Single and paired changes in a minibinder against a bacterial GNAT acetyltransferase

The starting design was a 65-residue helical minibinder directed at a bacterial acetyltransferase of the GNAT family.

Target: MATRIALSNDQTIVIGVLTLAFSTDPMARWSFSDPARYLETFPSLARAFGGGAFENGTAYITDGYTGAALWLPPGVSSDEESLKEIFENATSDDIKEDMQVIFEQMEKFHPTQPHWYLPMIGVDPVCQGSGIGSALMTEALKVVDRDGIMAYLESSNPKNVPLYQRYGFEVIAEIQSGSSPILRPMLRKAR

Starting design: GEEKFDKLYEELARLMIELAPHLGDEDLVKVLRIQREFFVADFESEEKAIELLAEMEEIAKKVER

Predicted structure:
């Protein structure tokens, strides 16, 4: 399974792969349960969460366009203003208070020390279990370990927790509010 | 040519907008797989792009019912 750095002309397909992958993600679909709202919103959400990966050469795509990952190096953060605006405009009123609680908890657990951040990793649902997630993690973590810096993510899908654990991530909290799924901040110590 | 393929992209975008209000969860995944195939298909086969649009149109007909 070959994995490569996604170039500037790959942005549309990378976002397309992530939109497909997250269409079955519990947190993403709780946030945008209406398919029309999901289609309209998720591409801009992905760019706000992880678009910095394209500018920093830390976006990854697999051969066959079956999986993608957006990594943010130390000192690069998500576009928090855009994220807040997107969620305020796109989520239904009945979950807005719970969404606010989730964001506050995410901010609380997000490391303040230098760290690599993985806001998004996704695999085509029909290709899951074929080693694509492992390939994406292996390539990026070579760079993370060369730098000797810790890594951080929030797992939105419990099916992915074993993958992250195999690569050294440990769950440090569970975030949940109201009817939301559980979001799991996970930390990988520097190596 | 390339101009003809741009018009197929425009038609895909129009179909996505029209079908979105009627989508269920299963059809959302199908639509997104067709869109990815369209982004990948590129460039060597207009016939493939036309086949993908026909697939999308069948979904649109189904969901508007």
């Amino acid at each position: 399974m070959a994995t490569r750095i996604a170039l500037s002309n790959d942005q549309t397909i990378v976002i397309g792969v992530l939109t497909l992958a997250f269409s079955t993600d519990p947190m993403a679909r709780w946030s945008f349960s209406d398919p029309a709202r999901y289609l309209e919103t998720f591409p801009s959400l992905a760019r706000a969460f992880g678009g910095g990966a394209f500018e920093n050469g830390t976006a990854y795509i697999t051969d066959g366009y079956t999986g993608a990952a957006l990594w943010l190096p130390p000192g690069v953060s998500s576009d928090e203003e855009s994220l807040k605006e997107i969620f305020e405009n796109a989520t239904s009123d009945d979950i807005k208070e719970d969404m606010q609680v989730i964001f506050e908890q995410m901010e609380k657990f997000h490391p303040t020390q230098p760290h690599w951040y993985l806001p998004m990793i996704g695999v085509d649902p029909v290709c899951q279990g074929s080693g694509i997630g492992s390939a994406l993690m292996t390539e990026a973590l070579k760079v993370v370990d060369r730098d000797g810096i810790m890594a951080y993510l929030e797992s939105s899908n419990p099916k992915n927790v074993p993958l992250y654990q195999r690569y050294g991530f440990e769950v440090i909290a569970e975030i949940q509010s109201g009817s939301s799924p559980i979001l799991r901040p996970m930390l990988r110590k520097a190596r | 040519g390339e101009e003809k393929f741009d018009k197929l992209y425009e038609e895909l975008a129009r179909l996505m907008i029209e079908l979105a209000p009627h989508l269920g969860d299963e059809d959302l995944v199908k639509v997104l797989r067709i869109q990815r195939e369209f982004f990948v298909a590129d460039f060597e086969s207009e016939e493939k792009a036309i086949e993908l649009l026909a697939e999308m149109e069948e979904i649109a007909k189904k969901v508007e019912r």

The binder lay mainly on helix 2, which ran from D25, paired with target R29, past the target's L20 to F39 and V40, which covered target I13. Helix 1 and the connecting loop met target P35, A36 and L39. All structures and outcomes here were computational predictions, with no experimental check. The starting design served as the first lead.

Variant 1. D25W/L28D changed two residues early in helix 2. D25 had formed a salt bridge with target R29, and L28 had packed against target S23, P35, Y38 and L39. The resulting binder was predicted to grip far less firmly than the current lead. No reliable binding mode emerged. Losing a charge pair and placing a carboxylate in a largely nonpolar pocket could each have been responsible.

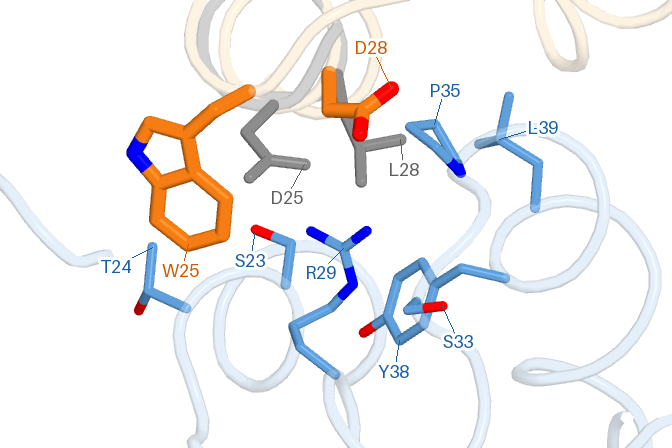
D25W/L28D overlaid on the earlier pose near target R29, P35, Y38 and L39, with old side chains gray, new ones orange and target residues blue. In every panel, a dashed line is a polar contact in that particular model; some don't hold up in repeat predictions, and the text doesn't count them.

Variant 2. F43R replaced a helix 2 phenylalanine that had made no consistent target contact. The predicted effect on binding was favorable. R43 packed on target I13 and formed a salt bridge with target D10, despite lying near the positive target R4. Binder F39 gained contact with target G16, while binder R36 left target L20. A long, flexible side chain probably suited this polar edge better than a ring, perhaps helped by the charge pair. F43R was carried forward into the current lead.

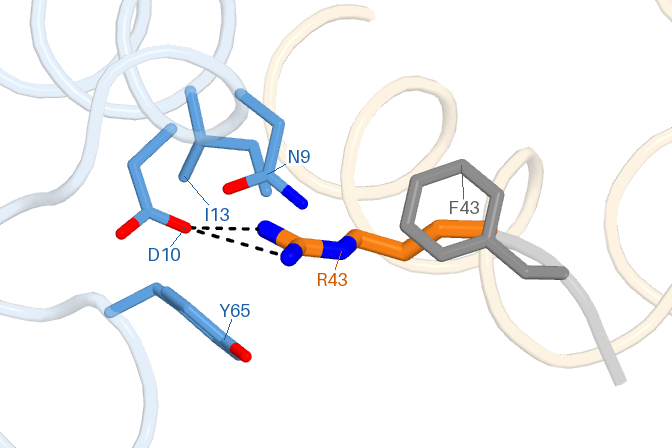
F43R near target N9, D10, I13 and Y65, with the old binder overlaid on the new pose.

Variant 3. P21W altered a proline late in helix 1 that had only grazed target A36. Predicted binding after the change was reduced. W21 did pack on target A36, so the contacts did not explain the decline. Proline may have helped shape the backbone approaching the loop.

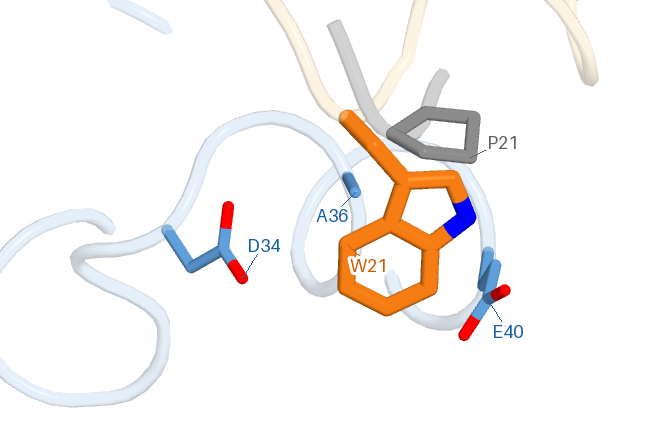
P21W beside target D34, A36 and E40.

Variant 4. L32F/R43E changed the helix 2 leucine resting on target T19, L20, Y38 and L39, and reversed the charge of the arginine paired with target D10. With both in place, predicted affinity fell sharply. The binder could not be placed with confidence. The ring may have crowded the interface, and glutamate may have repelled target D10, but this variant could not separate the effects.

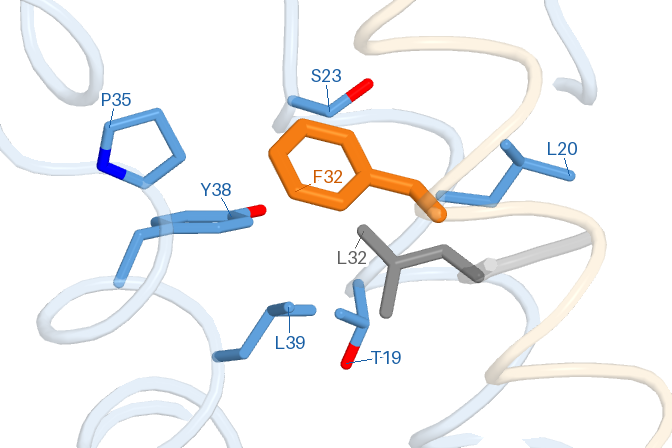
L32F among target T19, L20, Y38 and L39.

Variant 5. G1S changed the binder's first residue, which had no lasting contact with the target. Carrying it, the binder was predicted to bind about as well as the current lead. Serine also stayed clear of the target, which probably explained the indifference. The change was not retained.

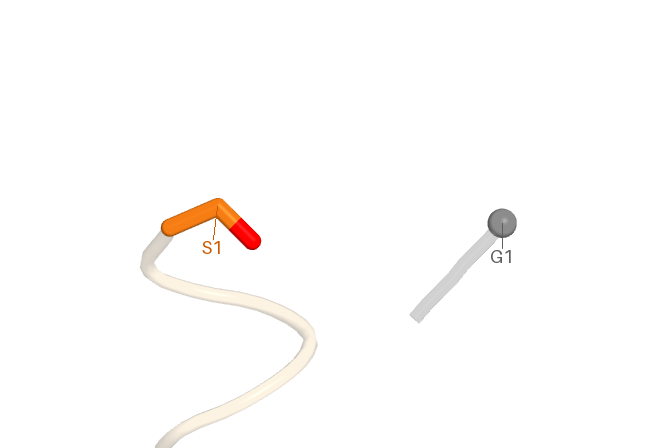
G1S, with the old binder overlaid on the new pose and no target residue close enough to draw.

Variant 6. L32W put tryptophan in place of the leucine lying against target T19, L20, Y38 and L39. It was expected to come out far behind the current lead. No dependable pose was found. The indole was probably too large to let helix 2 settle against the target.

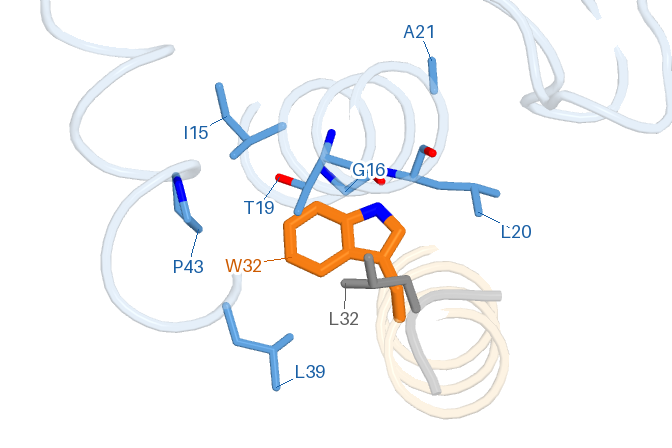
L32W overlaid on the earlier pose near target G16, T19, L20 and L39.

Variant 7. D25E lengthened the acidic side chain paired with target R29 by one methylene. This gave a binder with a weaker predicted grip than the current lead. E25 kept the salt bridge and added packing on target P35, while binder F39 lost target G16. Charge alone was evidently insufficient, and the shorter aspartate may have fitted the spacing or the start of the helix better.

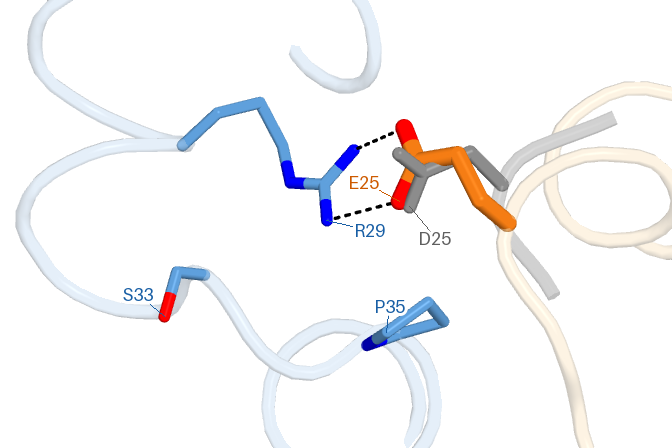
D25E beside target R29, S33 and P35.

Variant 8. R33M removed the charge from a helix 2 residue that had packed on target L20 and V126 and formed a salt bridge with target D124. The computed effect on binding was strongly unfavorable. Methionine preserved the packing but could not pair with the aspartate. Binder M16 and L32 also lost target L39 and Y38, respectively, and binder R36 shifted from target V17 to L20. The salt bridge probably helped hold the helix in position.

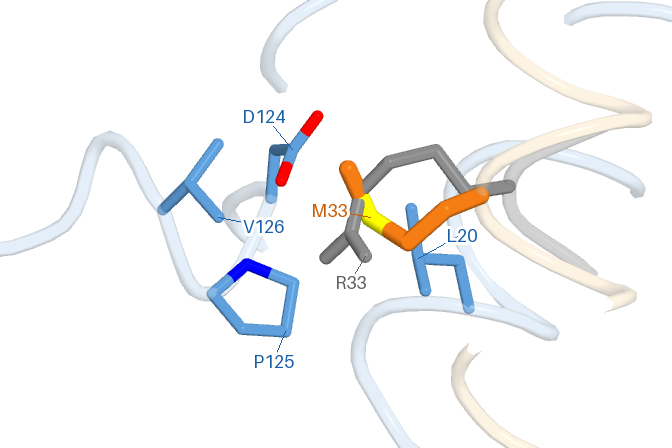
R33M near target L20, D124, P125 and V126.

Variant 9. R33L/R43Y replaced the arginines paired with target D124 and D10, respectively. Modelled binding afterwards was greatly reduced. L33 still packed on target L20 and V126, and Y43 packed against and hydrogen-bonded to target Y65, but both salt bridges were gone. Given variant 8, losing the charge at position 33 could have been enough to account for the result.

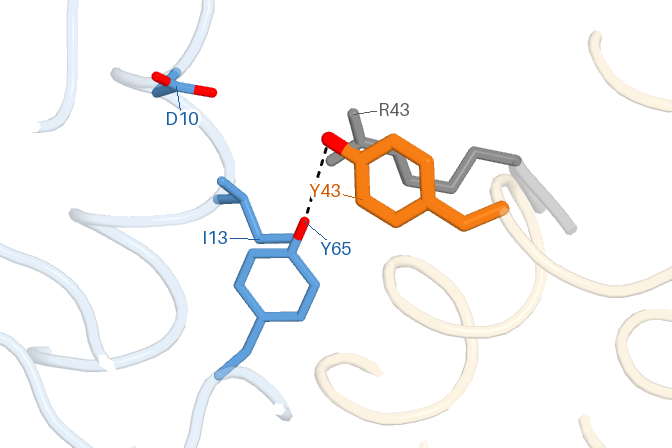
R43Y near target D10, I13 and Y65, with the old binder overlaid on the new pose.

Variant 10. A20I/R43K enlarged the helix 1 alanine resting on target A36 and exchanged the arginine at target D10 for lysine. When both were introduced, predicted affinity dropped steeply. No convincing complex formed in the prediction. Since lysine preserved the charge, crowding by the branched isoleucine seemed the likelier cause, although neither change was tested alone.

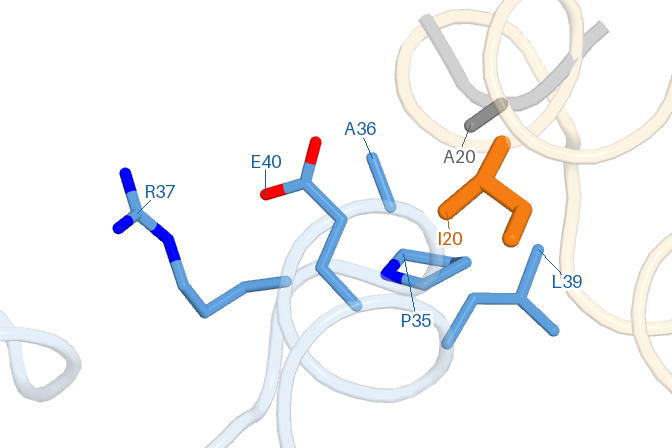
A20I overlaid on the earlier pose near target P35, A36 and L39.

Variant 11. L32F, this time alone, replaced the leucine contacting target T19, L20, Y38 and L39. The binder carrying it was predicted to bind far worse than the current lead. Its placement was again unresolved. L32F was thus sufficient for a loss like that in variant 4 and, together with L32W, suggested too little room for an aromatic ring.

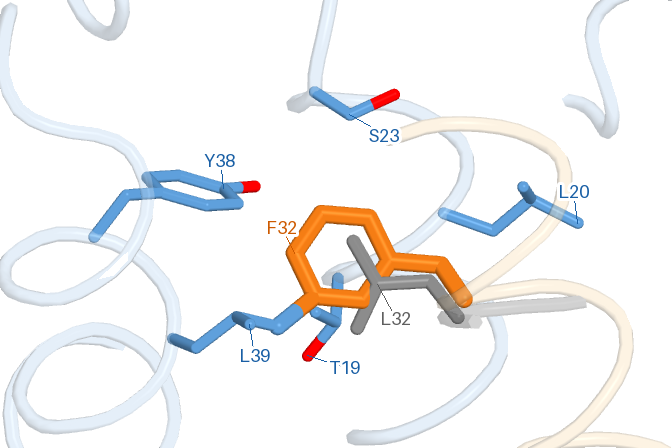
L32F against target T19, L20, S23, Y38 and L39.

Variant 12. P21L substituted leucine for the proline that had lightly brushed target A36. In the prediction it finished behind the current lead. L21 made no persistent target contact. Because replacements with and without packing had both fared worse, proline's value probably lay in its backbone geometry.

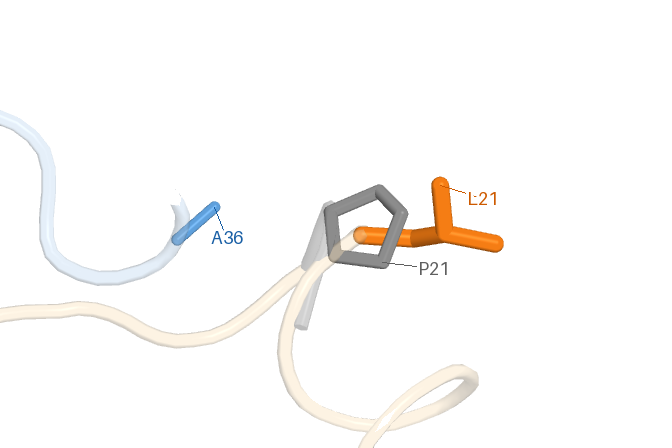
P21L beside target A36.

Variant 13. Y9F/F39L changed a helix 1 tyrosine with no regular target contact and the helix 2 phenylalanine covering target T12, I13 and G16. The pair yielded a binder predicted to grip about as firmly as the current lead. F9 stayed off the interface, and L39 of the binder kept target T12 and I13 but not G16. Binder R43 lost its packing on target I13. A smaller hydrophobic group appeared adequate at position 39. Neither change was kept.

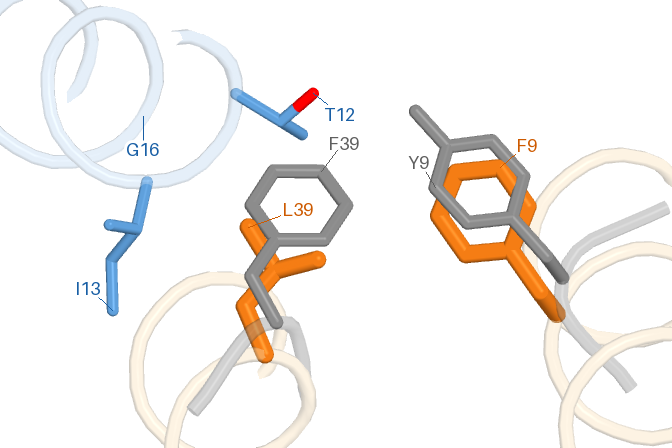
Y9F/F39L, with target T12, I13 and G16.

Variant 14. R43M/E44Q neutralized the arginine at target D10 and I13 and the neighboring glutamate, which had only skimmed target Y65. The predicted effect on binding was roughly neutral. M43 packed on target Y65, and Q44 had no stable contact. The D10 salt bridge therefore seemed dispensable, at least in this pairing, with methionine's packing possibly compensating. The current lead was unchanged.

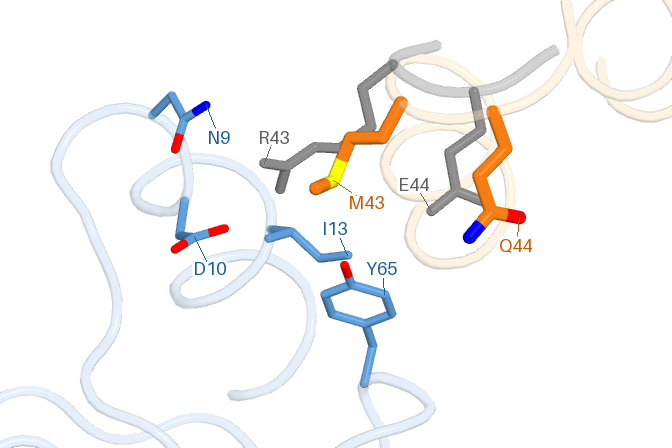
R43M/E44Q near target N9, D10, I13 and Y65.

Variant 15. V29M/F39N changed a helix 2 valine in marginal contact with target L20, S23 and T24, and the phenylalanine on target T12, I13 and G16. Predicted binding was reduced. M29 gained packing on target T24 and P125, but N39 only just reached target T12 and I13. Binder R43 lost its salt bridge, and binder L32 lost target Y38. Uncovering the nonpolar patch may have outweighed any gain, although a cost from methionine was not excluded.

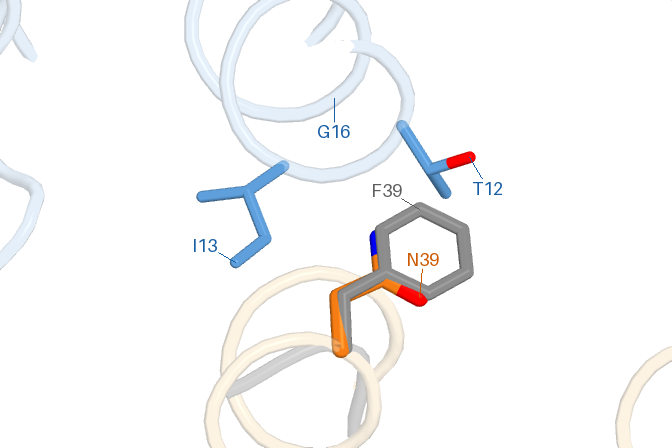
F39N beside target T12, I13 and G16.

Variant 16. A20G/L32A shrank the alanine on target A36 and the leucine on target T19, L20, Y38 and L39. With these changes, predicted affinity rose. G20 scarcely met target A36, and A32 packed only on target L20, but binder L28 gained target R29 and binder R36 gained target G16. Less bulk may have let the helices seat more closely, consistent with the poor showing of larger residues at these positions. Neither change could be credited separately, and both were carried forward into the current lead.

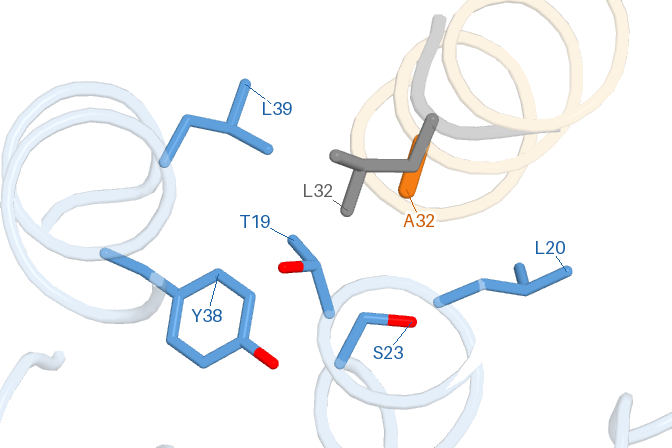
L32A near target T19, L20, S23, Y38 and L39.

Variant 17. Q35A shortened a helix 2 glutamine that had made only glancing contact with target T19. The binder was predicted to bind much worse than the current lead. A35 made no steady contact, and binder R36 regained target L20. These small differences did not explain so large a loss.

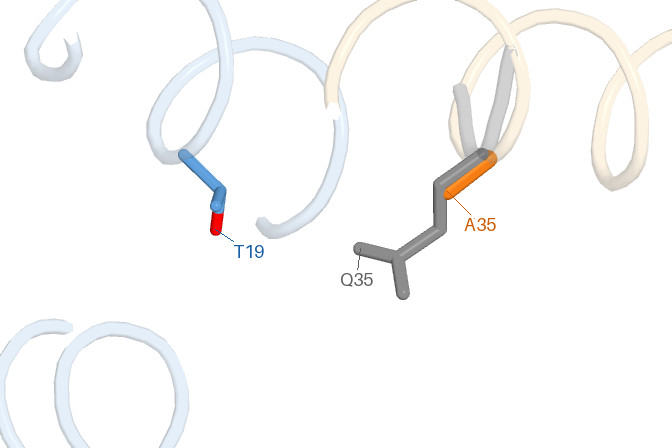
Q35A beside target T19.

The best design overall was variant 16, carrying A20G/L32A/F43R. It had a confidently modelled interface and was predicted to bind far better than the starting design.

Final design: GEEKFDKLYEELARLMIELGPHLGDEDLVKVARIQREFFVADRESEEKAIELLAEMEEIAKKVER

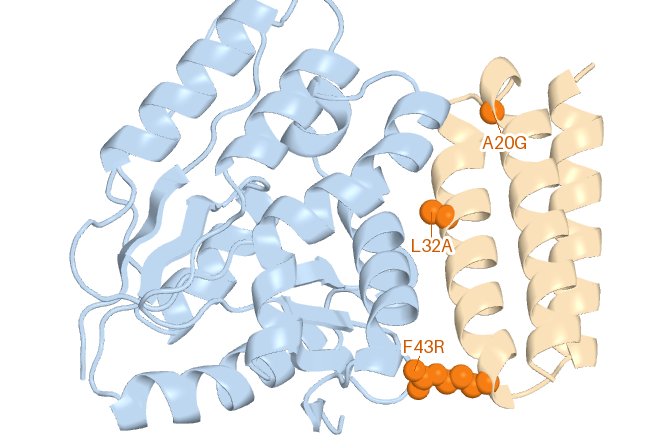
The final complex, with the target pale blue, the binder pale orange and side chains differing from the start shown as orange spheres.

The predictions favored a helix 2 that combined charge pairs with closely fitted packing. Binder R33, paired with target D124, was the best-supported charge requirement, and position 25 preferred aspartate to glutamate opposite target R29. Binder R36 also paired with target D124 and hydrogen-bonded to the backbone of target Y65, but was never varied. Nonpolar contact came from binder L28 at target P35, Y38 and L39, and from binder F39 and V40 over target I13, supported by binder M16 and L23. Position 39 appeared to need a hydrophobic residue, either phenylalanine or leucine. Position 43 favored arginine over phenylalanine and tolerated methionine alongside E44Q. Small residues at binder positions 20 and 32 were favored together. The predictions argued against aromatic rings at position 32, removing the charge at 33, replacing P21 and trimming Q35, and more tentatively against bulk at 20 or an acid at 28.